Target, an HTH LysR-type domain-containing protein from Bacteroidota: MKDLLRPDLTFRLTGRLWVESADDRFMGIGRLELLRQIQQHGSISKAAQEMGMSYKRAWDLVSSLNAQGSRPLVLTQTGGKRGGGTVVTPEGEALIAEFEALQTRFQAFMAAEAARLF

Starting minibinder: MIRVYLALDDDNEALRRELRRRARAFLEREVGASGGASTPSSPYQLDMAEDEAELRAFLRRYD

All structures and binding outcomes here were computed predictions, not measurements.

## Variant 1

The variant changing alanine 7 to proline and arginine 22 to serine was dropped, with far worse predicted binding. Binder Ala7 had formed a backbone hydrogen bond with target Thr14, and binder Arg22 a salt bridge with target Glu113. No reliable binding arrangement emerged. Proline lacks an amide hydrogen and plausibly disrupted the strand pairing, though it was not tested alone.

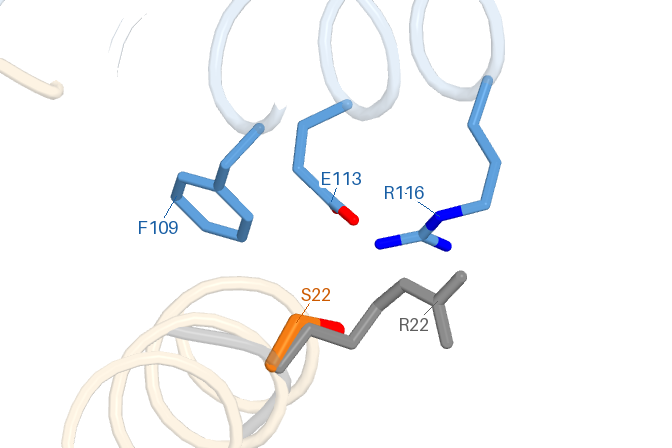
Arginine 22 (gray) to serine (orange), with target Phe109, Glu113 and Arg116 (blue). Each close-up shows one of several predicted models, with close polar atoms joined by dashes; the discussion ignores those that don't recur across predictions.

## Variant 2

With arginine 22 to serine and aspartate 63 to glycine, the binder was predicted to bind about equally well. In its first helix, Ser22 hydrogen-bonded to target Glu113 and touched target Phe109. This perhaps offset the salt bridges lost to target Glu113 and Arg16. The starting design remained the running best.

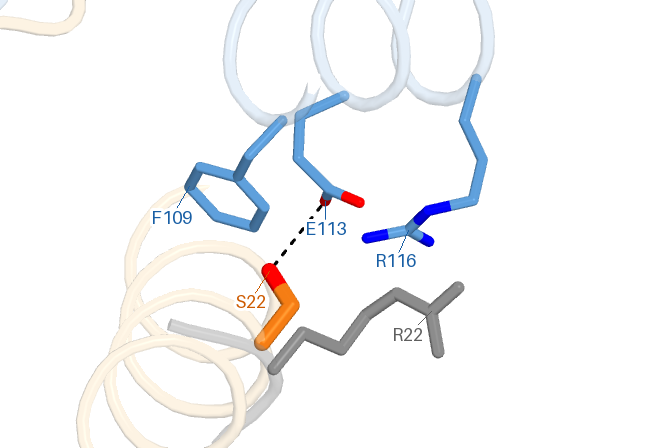
Arginine 22 to serine, with target Phe109, Glu113 and Arg116.

## Variant 3

As for alanine 7 to tyrosine, predicted binding improved, and the edit was kept. This strand position retained its backbone bond to target Thr14, while binder Glu52 lost contact with target Arg12 and Thr14. The contacts did not explain the gain.

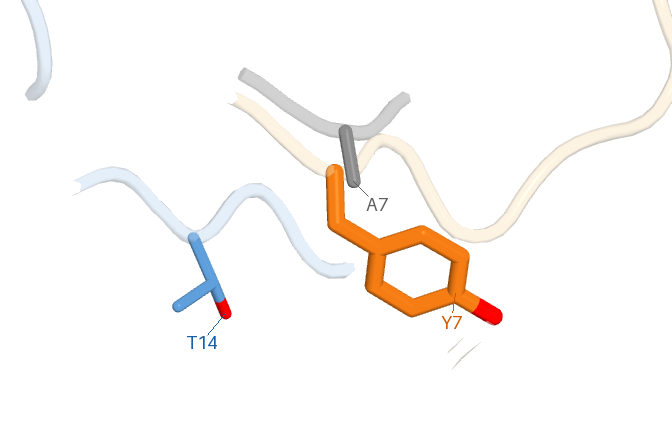
Alanine 7 to tyrosine, beside target Thr14.

## Variant 4

The variant changing glutamate 30 to tryptophan and leucine 59 to aspartate was discarded, with far worse modelled binding. Binder Glu30 had paired with target Arg105, and binder Leu59 had rested against target Arg16 and Trp18. The variant could not be placed reliably. Losing the salt bridge or putting a charge in a hydrophobic contact could each have been responsible.

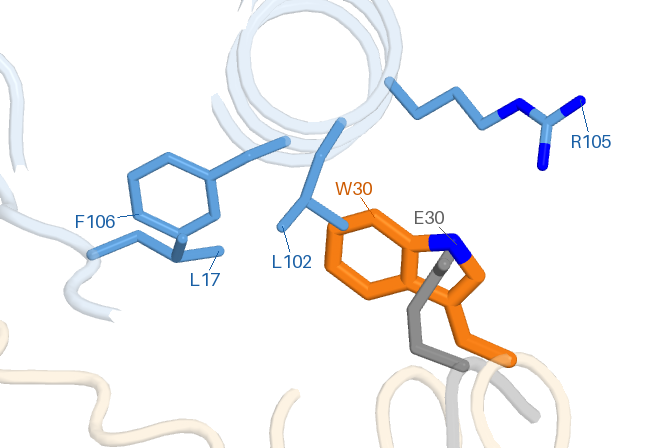
Glutamate 30 to tryptophan, with target Leu17, Leu102, Arg105 and Phe106.

## Variant 5

With aspartate 9 to glutamate and leucine 55 to tyrosine, the binder was predicted to bind better and became the running best. Its Glu9 preserved the contacts with target Arg12. In its second helix, Tyr55 still touched target Thr14 but also reached target Gly15, adding a hydrogen bond to that backbone, which leucine's side chain cannot make. Binder Tyr7 also settled against Thr14. Neither edit could be credited alone.

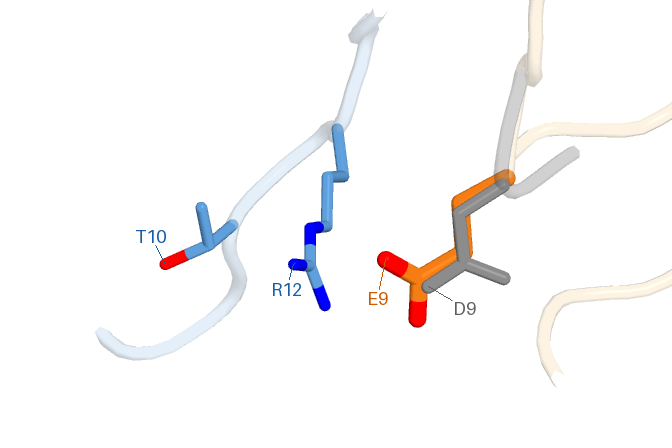
Aspartate 9 to glutamate, with target Thr10 and Arg12.

## Variant 6

As for tyrosine 7 to alanine, the reversal worsened computed binding, so tyrosine stayed. The backbone bond to target Thr14 survived, but packing against that residue disappeared, suggesting that the ring contributed beyond strand pairing.

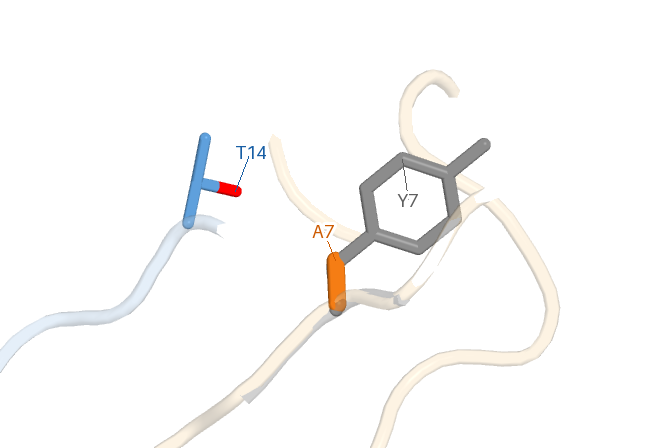
Tyrosine 7 to alanine, beside target Thr14.

## Variant 7

The variant changing glutamate 30 to asparagine and tyrosine 62 to lysine was dropped for weaker predicted binding. The binder's neutral Asn30 made a hydrogen bond to target Arg105 in place of the salt bridge and no longer reached target Leu102. Binder Lys62 kept contact with target Arg25 but lost the aromatic packing against target Trp18. Either loss may have mattered.

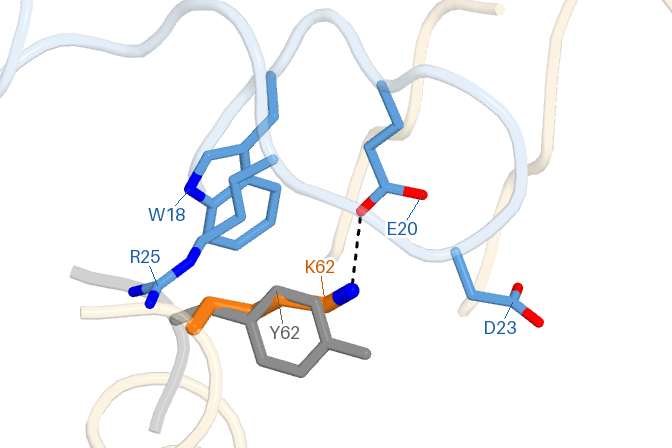
Tyrosine 62 to lysine, with target Trp18, Glu20, Asp23 and Arg25.

## Variant 8

With arginine 22 to tryptophan, the binder was expected to bind worse, and the edit was dropped. The ring touched the same target residues, Phe109, Glu113 and Arg116, without the salt bridge to Glu113. Since serine had been tolerated in variant 2, bulk seemed a likelier cause than lost charge alone.

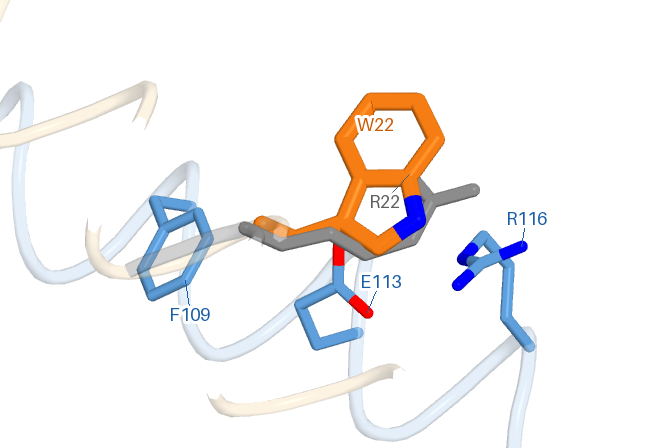
Arginine 22 to tryptophan, with target Phe109, Glu113 and Arg116.

## Variant 9

As for arginine 22 to alanine with aspartate 63 to serine, predicted binding ended up about as before, and neither was kept. Binder Ala22 still touched target Phe109, and binder Ser63 made a backbone hydrogen bond with target Arg25. The salt bridges to target Glu113 and Arg16 appeared dispensable in this combination.

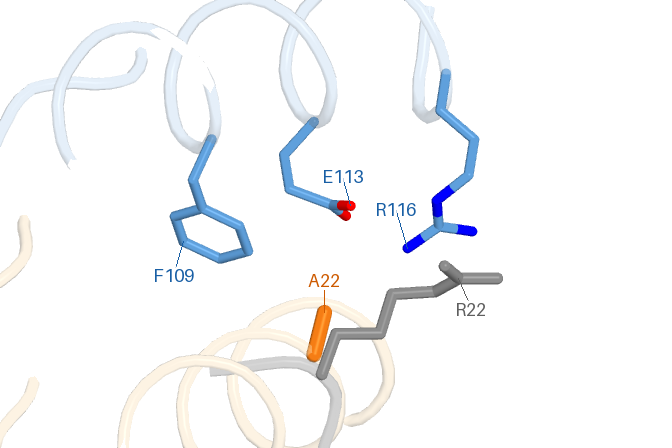
Arginine 22 to alanine, with target Phe109, Glu113 and Arg116.

## Variant 10

The leucine 8 to proline variant was set aside, with poorer modelled binding. Proline still touched target Leu13, but the binder's neighboring Tyr7 lost its packing against target Thr14. Proline's constrained backbone probably distorted the pairing strand.

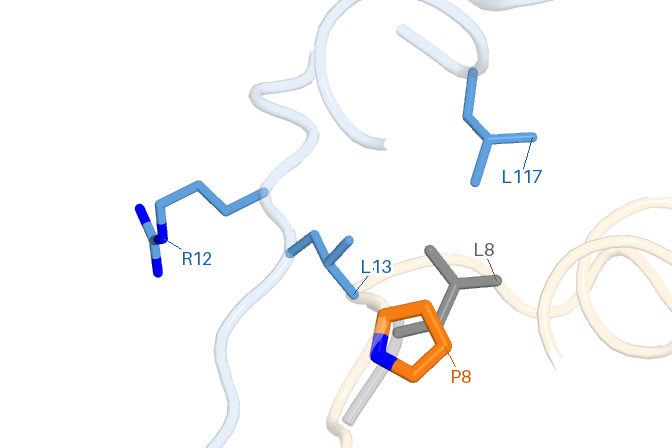
Leucine 8 to proline, with target Arg12, Leu13 and Leu117.

## Variant 11

With arginine 61 to tryptophan, the binder was predicted to bind about equally well, leaving the running best unchanged. A backbone hydrogen bond with target Arg25 gave way to a glancing contact, suggesting that this position late in the second helix contributed little.

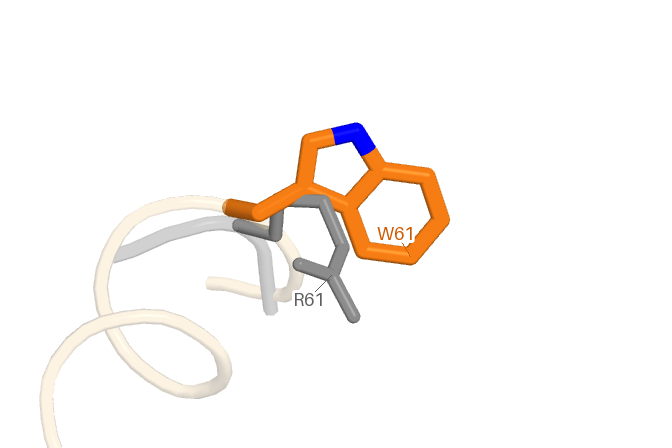
Arginine 61 to tryptophan, with no target residue near enough to show.

## Variant 12

As for methionine 1 to glutamate with glutamate 30 to aspartate, predicted binding fell sharply, and both were dropped. Binder Glu1 kept its backbone bond to target Glu20 but brought two negative charges together. The binder's shorter Asp30 only grazed target Arg105, losing the salt bridge. Repulsion and lost reach may both have contributed.

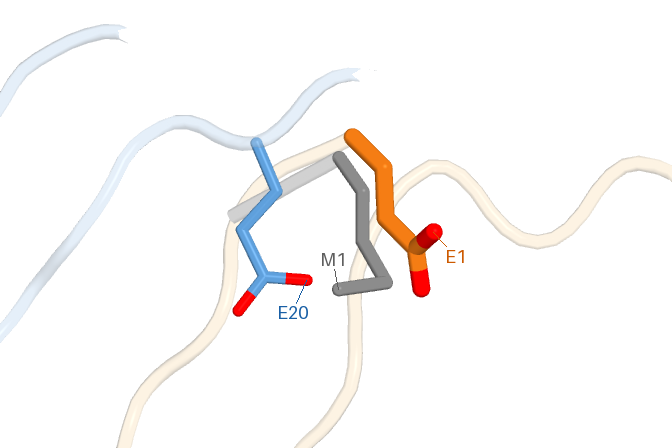
Methionine 1 to glutamate, beside target Glu20.

## Variant 13

The variant changing aspartate 10 to threonine and phenylalanine 26 to tryptophan was a keeper, with better predicted binding. From the binder's first helix, Trp26 retained contacts with target Arg105, Phe106 and Phe109 and also reached target Leu17. The binder's loop residue Thr10 only brushed target Asp8, Thr10 and Phe11. The larger ring plausibly filled more space between the target's helix and strand, though the edits were not separated.

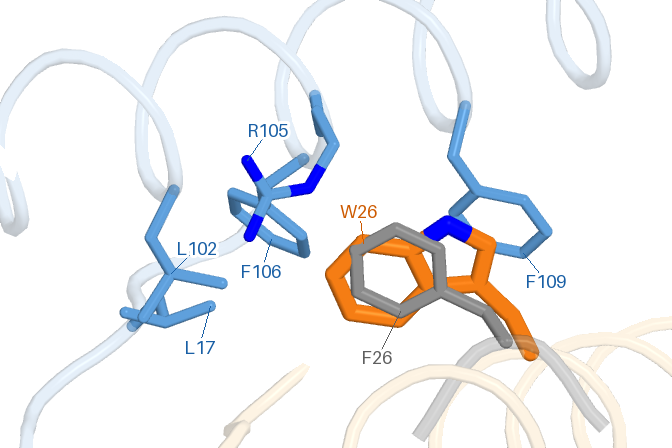
Phenylalanine 26 to tryptophan, with target Leu17, Leu102, Arg105, Phe106 and Phe109.

## Variant 14

With glutamate 9 to serine and alanine 37 to threonine, computed binding stayed about level, and neither was carried forward. Binder Ser9 traded a salt bridge with target Arg12 for a hydrogen bond to its backbone, perhaps an even exchange. Binder loop position 37 had no consistent target contact before or after.

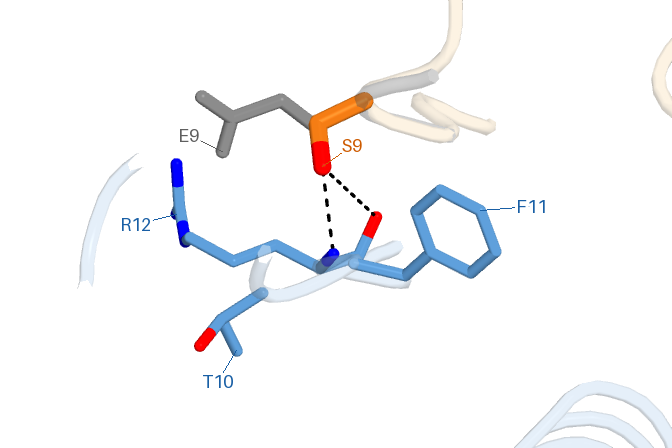
Glutamate 9 to serine, with target Thr10, Phe11 and Arg12.

## Variant 15

As for threonine 39 to isoleucine with aspartate 63 to glycine, predicted binding ended up far worse, and both were discarded. The binder's last residue lost its bonds to target Arg16, Trp18 and Arg57, and the binder shifted on the target. Its loop position 39 made no lasting target contact either way. Because Gly63 had been tolerated in variant 2, the isoleucine or the changed background may have mattered.

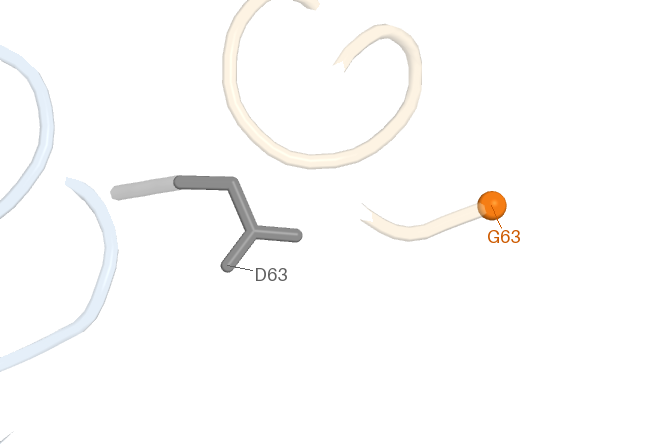
Aspartate 63 to glycine, with the old binder overlaid on the new pose and no target residue near enough to show.

## Variant 16

The variant changing tyrosine 5 to phenylalanine and leucine 6 to phenylalanine was dropped for weaker predicted binding. Binder Phe5 kept its backbone bond to target Arg16 but lost packing against target Trp18. Binder Phe6 touched target Phe109 as well as Phe106 and Met110. The lost packing, or crowding by the larger residue, may have outweighed that addition.

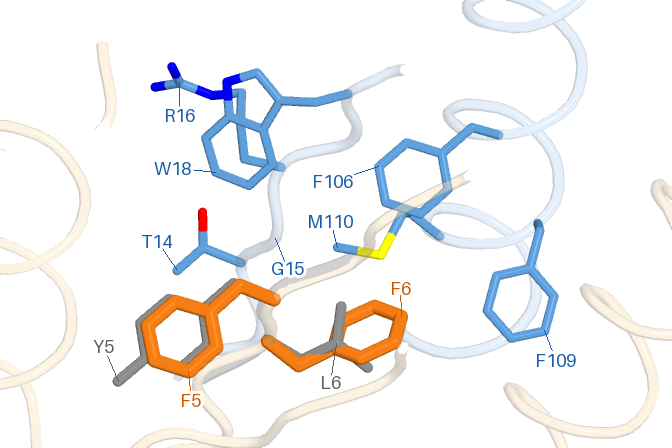
Leucine 6 and tyrosine 5 to phenylalanine, with target Thr14, Gly15, Arg16, Trp18, Phe106, Phe109 and Met110.

## Overall best

Variant 13 was predicted to bind far better than the start, carrying Tyr7, Glu9, Thr10, Trp26 and Tyr55.

Final sequence: MIRVYLYLETDNEALRRELRRRARAWLEREVGASGGASTPSSPYQLDMAEDEAEYRAFLRRYD

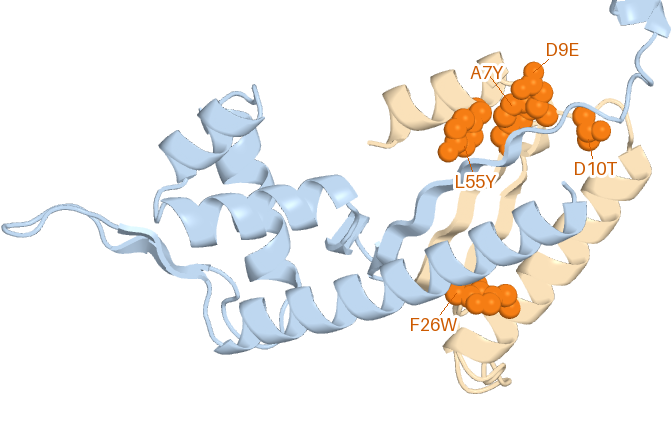
The final complex, with the target pale blue, the binder pale orange and the changed side chains as orange spheres.

The predictions favored a binder strand, residues 1 to 9, paired through its backbone with target Arg12, Thr14, Arg16, Trp18 and Glu20. Tyrosine was preferred to alanine at binder position 7, while position 9 accepted different polar side chains. The binder's hydrophobic Ile2, Val4, Leu6 and Leu8, with a large aromatic at 26, covered target Leu13, Leu17 and the helix bearing Phe106 and Phe109.

The favored designs also placed binder Glu30 within reach of target Arg105, binder Tyr55 over target Thr14 and Gly15, and binder Phe58, Leu59 and Tyr62 around target Trp18. The predictions argued against proline in the binder's strand and tryptophan at its position 22. On evidence from paired edits only, they also disfavored acids at binder positions 1 and 59, phenylalanines at 5 and 6, and replacing Glu30 or Tyr62.